# Designing a minibinder for a head decoration protein

This site on the head decoration protein of Gracilinema caldarium mixes nonpolar side chains with charged groups and exposed backbone, much of it in loops. A binder has to cover greasy surface while compensating any polar groups that it separates from water.

Target sequence: MNAVLGTIDYGASSVISAIHPPVIKTMKAKTNNGTLAAGLVVAEDSAGDIVAYNPGGTAPLNEAVGVLVQDCDTTTDDGALVLRHGTVVLGKLKVGTSAPDADDLAALEALGIFAVAGK

The starting design is a helical minibinder of 77 residues: MTEKMLKQMFQLNLYWYKRTLELAEKNEGGLKKYYLKIAEAYYEEMQKAIEKYKDDPKKKQIVEEGEKETEEIKHHH

Modelled complex:
Amino acid sequence: MNAVLGTIDYGASSVISAIHPPVIKTMKAKTNNGTLAAGLVVAEDSAGDIVAYNPGGTAPLNEAVGVLVQDCDTTTDDGALVLRHGTVVLGKLKVGTSAPDADDLAALEALGIFAVAGK
Amino acid sequence: MTEKMLKQMFQLNLYWYKRTLELAEKNEGGLKKYYLKIAEAYYEEMQKAIEKYKDDPKKKQIVEEGEKETEEIKHHH
Repeated sequence: MNAVLGTIDYGASSVISAIHPPVIKTMKAKTNNGTLAAGLVVAEDSAGDIVAYNPGGTAPLNEAVGVLVQDCDTTTDDGALVLRHGTVVLGKLKVGTSAPDADDLAALEALGIFAVAGK
Repeated sequence: MTEKMLKQMFQLNLYWYKRTLELAEKNEGGLKKYYLKIAEAYYEEMQKAIEKYKDDPKKKQIVEEGEKETEEIKHHH
């Protein structure tokens, strides 16, 4: 066990499907915006900070940019680990507090993000 | 980033860096080049964090160990 890094194995994200290596970027989250849970589909606000994707909102909030792969407590941290391309576990995805609908999945597919069943 | 998030970043990127380099070794041509390009992205994310926090006394050990693990993977492949 690595005492400094802890367990260096699969990583803590159950959102990433192991079928395909993901493209993951560390991006800046909007501060003081609550906890963003892993699996949340995210957008960038007008300042370029990661927020929840809102398909019923105004641009740019209605434009998905990726999927959050680790919880982010924006009251204590501004680092968001975002999957930009790859495969994700469908059952782990959220748009707001709901499962994604067909339009949401199509928006993700346009980014090269494909939701797959289970493992 | 907090120390917790920085550790999670390294855990995730180190895992996929190693896994993706293994996939590259098993392939040839365009698919090999694709996996190597993806692997470079993990390496670059880790290098950005190393450079950013190398002089931060609270995070120095995390980035030193992350750099050590990254270079061990790189030189093994």

All structures and binding outcomes here are computational estimates, and none has been measured. Each round alters the parent, the best design so far, and is compared with it. Substitutions are always in the binder.

Round 1. What happens with M1R in the opening loop and W16T in helix 1? Prediction: The variant ranks far lower, and the parent stays. Binder M1 rests on target T26, while binder W16 covers target I16, A18, P21 and P22. The variant cannot be placed reliably. Threonine probably leaves much of that nonpolar patch bare, though either substitution could be responsible.

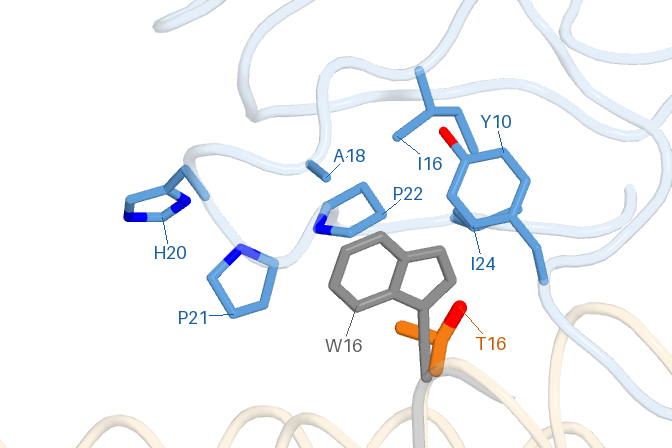
W16T laid onto the parent's pose near target I16, A18, P21 and P22, with the old side chain gray, the new one orange and target residues blue. Only one of the repeated predictions is pictured each time, with dashes for its possible hydrogen bonds; the text counts only contacts that most of the models share.

Round 2. How do M5Q and L23E, both in helix 1, fare? Prediction: They are expected to hurt greatly and are dropped. Binder M5 lies against target D77 and L81, and binder L23 against target P21. No dependable arrangement emerges afterward. Polar replacements may spoil the packing at either site.

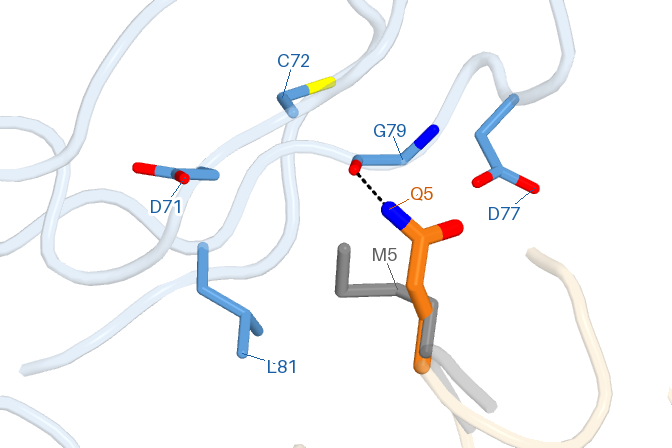
M5Q beside target D71, D77, G79 and L81.

Round 3. What does W16V do by itself? Prediction: It is predicted to be very harmful, so tryptophan remains. The parent's fit over target I16, A18, P21 and P22 gives way to an uncertain placement. Valine is hydrophobic too, which suggests that this patch needs the breadth of the indole ring.

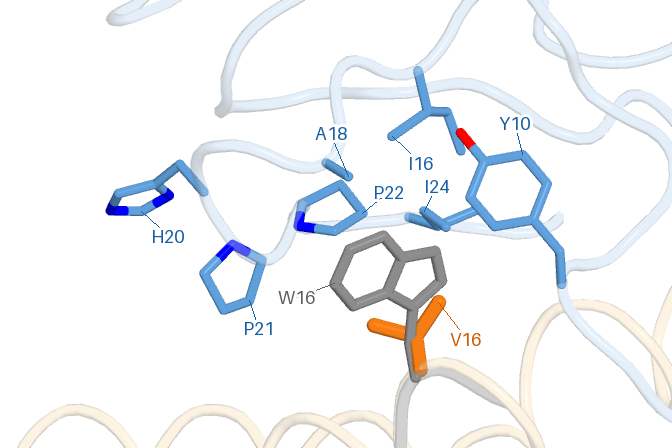
W16V laid onto the parent's pose near target I16, A18, P21 and P22.

Round 4. What follows from I38Q in helix 2? Prediction: The design ranks about the same and is not adopted. Isoleucine only grazes target P21 and P22, and glutamine brushes these and V23. Binder Y15 also gains contact with target G11. Such light packing at position 38 may explain why a polar side chain is tolerated.

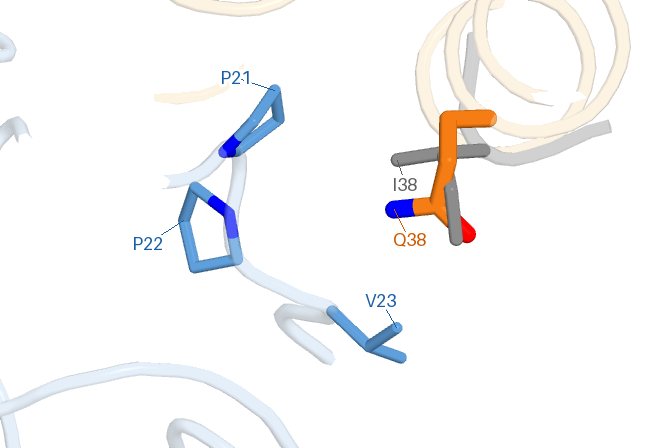
I38Q near target P21, P22 and V23.

Round 5. How does M5K in helix 1 compare? Prediction: It is expected to help, and the variant becomes the parent. Lysine keeps methionine's contacts with target D77 and L81, adds G79, and hydrogen-bonds to the backbone of target D71. Its carbon chain plausibly stands in for methionine while its positive tip suits the acidic surroundings.

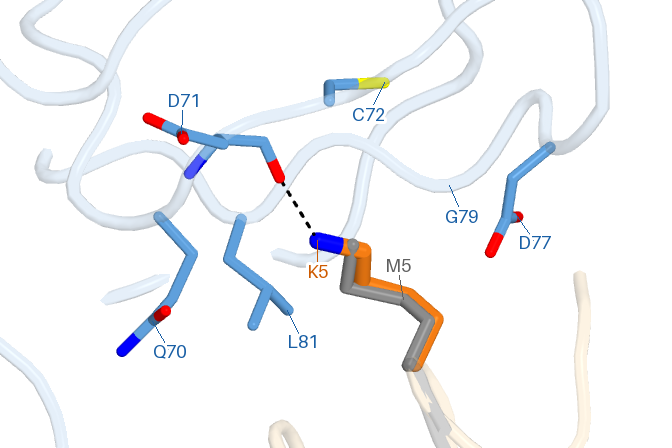
M5K among target D71, D77, G79 and L81.

Round 6. What is the effect of K32S in helix 2? Prediction: It is predicted to be harmless, with no gain, and the parent is retained. Neither lysine nor serine keeps a lasting contact with the target, so this charge appears to matter little to the interface.

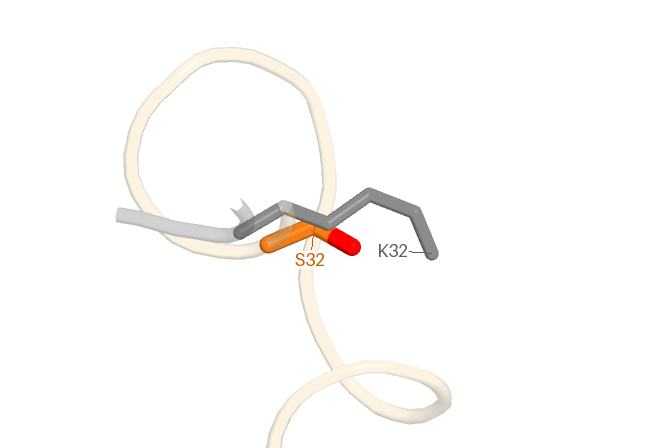
K32S, with no target residue close enough to draw.

Round 7. What if K32S is combined with L36E, also in helix 2? Prediction: The ranking hardly moves, and neither is kept. Both positions lack steady target contacts before and after, which probably lets them absorb the shift toward negative charge.

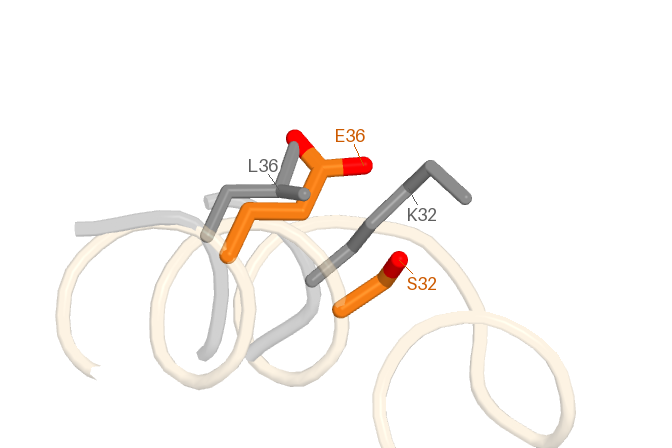
K32S and L36E, with no target residue in drawing range.

Round 8. How does K48I in helix 2 fare? Prediction: It is expected neither to help nor to hurt, and lysine stays. Binder K48 is near the like charge of target K25 in the starting design, but it makes no persistent contact in the current parent, and neither does isoleucine. Any repulsion relieved seems minor.

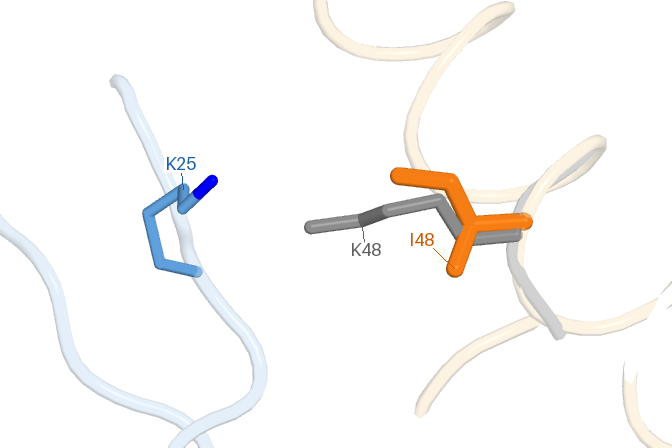
K48I near target K25.

Round 9. What comes of T2R in the opening loop with Y34Q in helix 2? Prediction: This is expected to be a much weaker binder and is set aside. Binder T2 hydrogen-bonds to target D77 through both backbone and side chain. Binder Y34 leans on target H20 and hydrogen-bonds to H20 and H85. The variant has no trustworthy placement, and disruption at either site could be the cause.

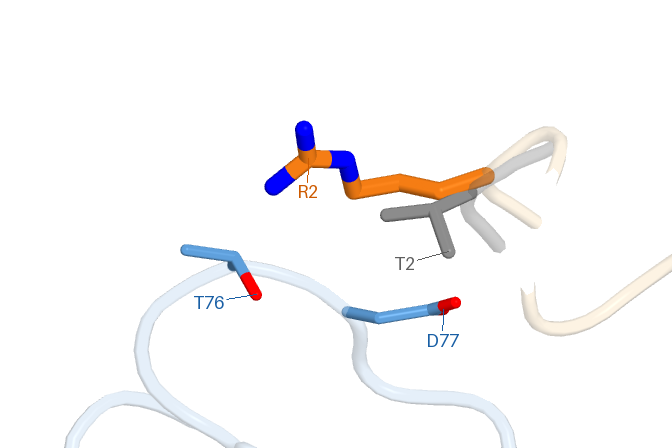
T2R beside target T76 and D77.

Round 10. What happens with L12W in helix 1 and I62Y in helix 3? Prediction: Together they rank far below the parent, which stands. Binder L12 sits against target I24, and binder I62 skims target V4 and L5. With the larger rings, no convincing complex is found. Crowding is plausible, but it cannot be assigned to one position.

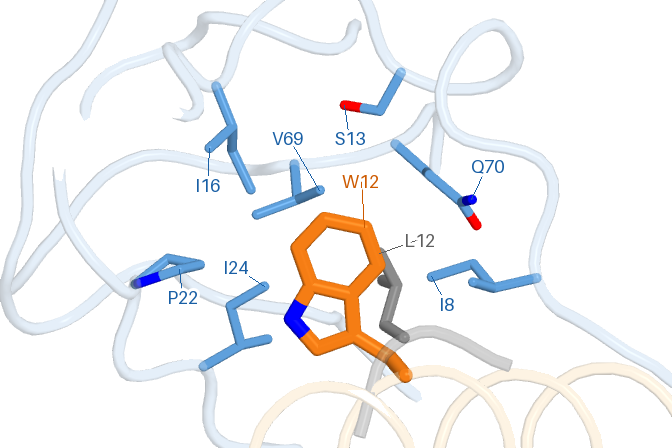
L12W among target I8, I16, P22, I24 and V69.

Round 11. What does L36E do alone? Prediction: It ranks level with the parent and is not carried forward. Neither leucine nor glutamate engages the target steadily, consistent with round 7.

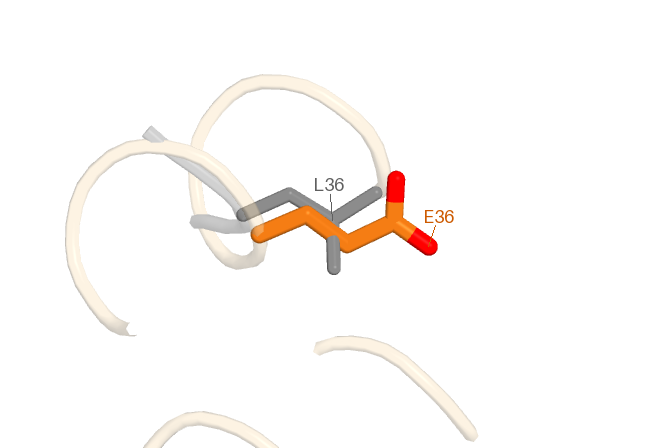
L36E, with no target residue near enough to show.

Round 12. How does M1Y in the opening loop compare? Prediction: It is expected to hurt badly, so methionine is kept. In this parent, the backbone of binder M1 hydrogen-bonds to target D78, whereas the variant's position is unresolved. Tyrosine could offer the same backbone bond, so that contact does not explain the result.

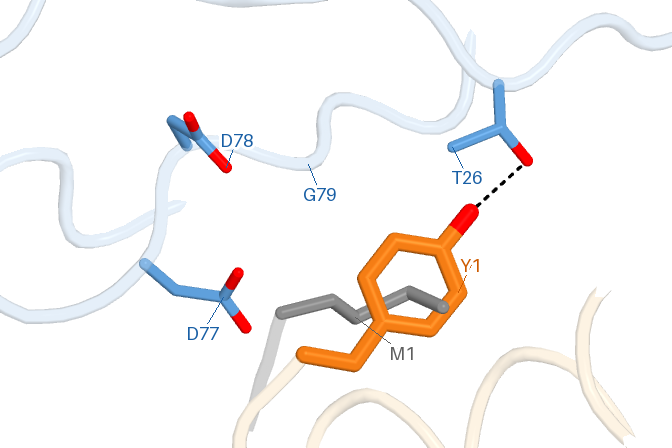
M1Y near target T26, D77, D78 and G79.

Round 13. What follows from W16L in helix 1? Prediction: The design ranks far lower and is discarded. Tryptophan lies across target A18, P21 and P22, while leucine yields no reliable fit. Taken with threonine and valine, this suggests that even a sizeable aliphatic group cannot replace a flat aromatic face against the proline rings.

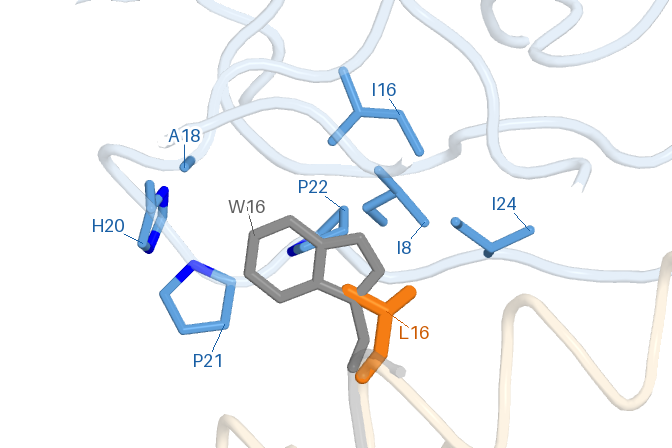
W16L beside target I16, A18, P21 and P22.

Round 14. What comes of M9L in helix 1 with Y42Q in helix 2? Prediction: The pair is predicted to be very helpful, and both enter the parent. At binder position 9, packing against target L81 becomes a light touch on T26 and L81. At position 42, glutamine preserves tyrosine's hydrogen bond to the backbone of target P22 but gives up its packing there. Elsewhere, binder W16 gains target Y10, and binder A41 meets target V23. The less bulky pair may let the helices settle better, though neither substitution can be credited alone.

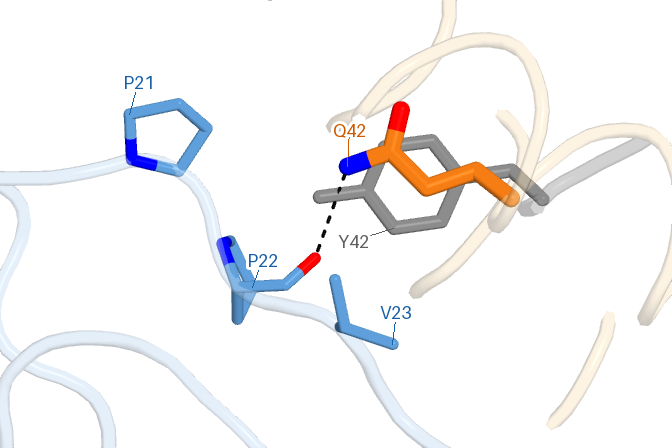
Y42Q near target P21, P22 and V23.

Round 15. How do Q11R in helix 1 and E69F in helix 3 fare? Prediction: They rank much lower and are rejected. Binder Q11 hydrogen-bonds to the backbone of target L5, and binder E69 to target N2. Arginine merely brushes target Y10, and phenylalanine finds no steady partner. Binder F10, L14 and Y15 also lose their respective contacts with target L5, I8 and D9. One or both hydrogen bonds may hold the target's N-terminal stretch in place.

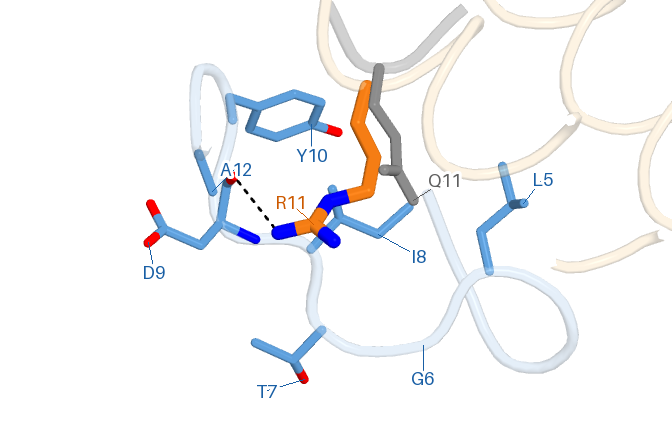
Q11R alongside target L5, I8, D9 and Y10.

Round 16. What is the effect of T2H in the opening loop with Q11M in helix 1? Prediction: A weaker binder is expected, so the parent remains. Histidine keeps the packing and backbone bond to target D77, but trades threonine's side-chain bond for one to the backbone of target T76. Methionine lies along target L5, G6, T7 and I8 without glutamine's hydrogen bond. Binder K7 and Q8 gain packing, while binder M1, L14 and Y15 lose target D78, I8 and D9, respectively. The new contacts apparently fail to repay those lost.

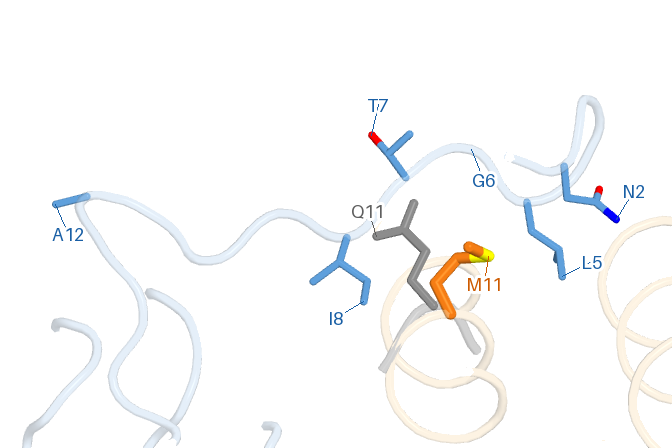
Q11M beside target L5, G6, T7 and I8.

Round 17. What happens with Q11Y in helix 1 and Q42L in helix 2? Prediction: The combination is predicted to be harmful, and both glutamines stay. Their hydrogen bonds to the target backbone at L5 and P22 disappear. Tyrosine rests on target Y10 and G11, and leucine only skims target P22 and I24. Binder K4, K7 and Q8 gain target Y10, but binder F10 loses target L5, and binder L14 and Y15 lose target I8. Either missing bond, or the shifted packing, could account for the drop.

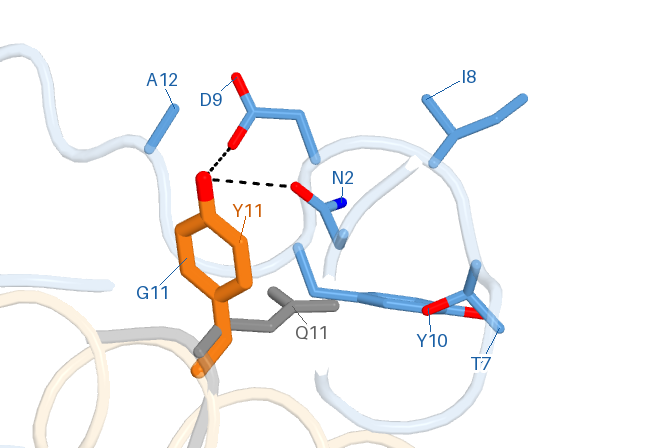
Q11Y near target I8, D9, Y10 and G11.

Round 18. What does K5Y in helix 1 do? Prediction: It ranks lower, and lysine is retained. The hydrogen bond to the backbone of target D71 is lost, and packing on target D77, G79 and L81 fades to glancing contact. A rigid, neutral ring seems less able to follow this surface than flexible lysine.

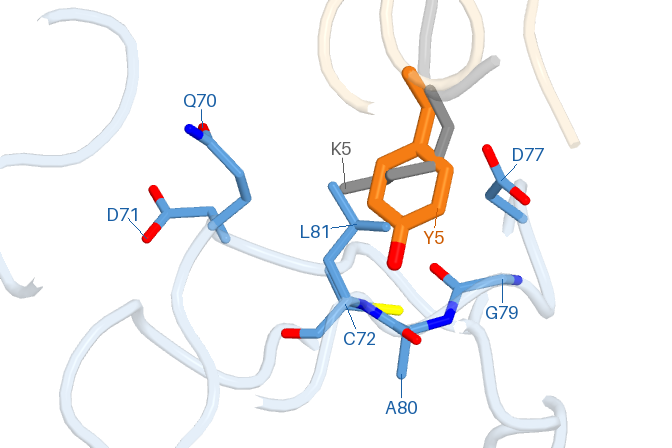
K5Y among target D71, D77, G79 and L81.

Round 19. How do K5Q in helix 1 and Y34E in helix 2 compare? Prediction: They are expected to hurt and are not kept. Glutamine still touches target D77, but bonds to the backbone of G79 instead of D71. Glutamate loses tyrosine's contacts with target H20 and H85. Binder M1 shifts from target D78 to D77 and L81, binder T2 loses a hydrogen bond to target D77, and binder I38 comes off target P21. Losing the histidine contacts may contribute, but the substitutions are not separated.

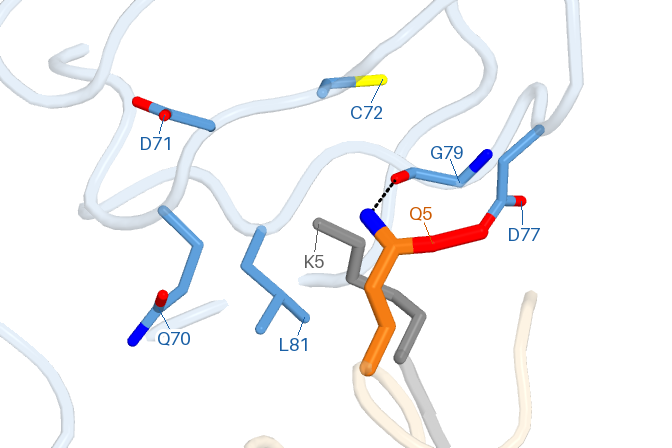
K5Q beside target D71, D77, G79 and L81.

The best design overall comes from round 14. It carries M5K, M9L and Y42Q and ranks far higher than the start, with a confidently predicted interface.

Final sequence: MTEKKLKQLFQLNLYWYKRTLELAEKNEGGLKKYYLKIAEAQYEEMQKAIEKYKDDPKKKQIVEEGEKETEEIKHHH

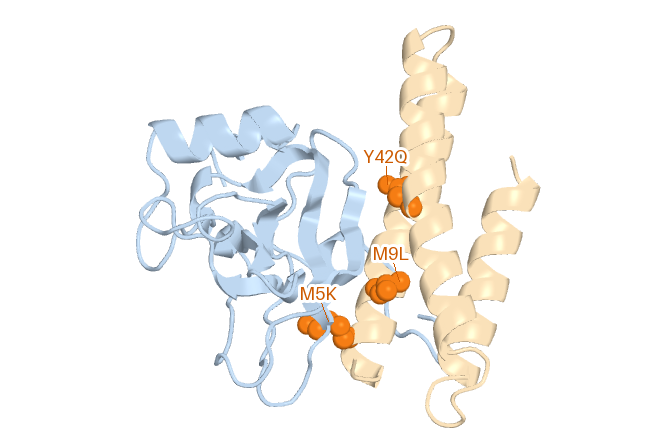
The whole final complex, with the target pale blue, the binder pale orange and the side chains that differ from the start as orange spheres.

The predictions favor a broad aromatic side chain, tryptophan, at binder position 16 over the patch around target P21 and P22. At position 5 they favor lysine, which combines packing on target L81 with a hydrogen bond to the backbone of D71. Methionine is preferred to tyrosine at position 1. Single substitutions support all three choices.

Evidence from paired substitutions is less specific. It favors glutamine at binder positions 11 and 42, bonding to the target backbone at L5 and P22, with binder L9 accompanying Q42. It also supports keeping binder T2 at target D77, binder Y34 at target H20 and H85, binder E69 at target N2, and binder L12 and L23 against target I24 and P21.

Binder positions 32, 36, 38 and 48 tolerate the substitutions tried, without predicted benefit. The predictions argue against shrinking binder W16, placing tyrosine at position 1 or 5, enlarging positions 12 and 62 together, or giving up hydrogen bonds to the target backbone in exchange for packing alone.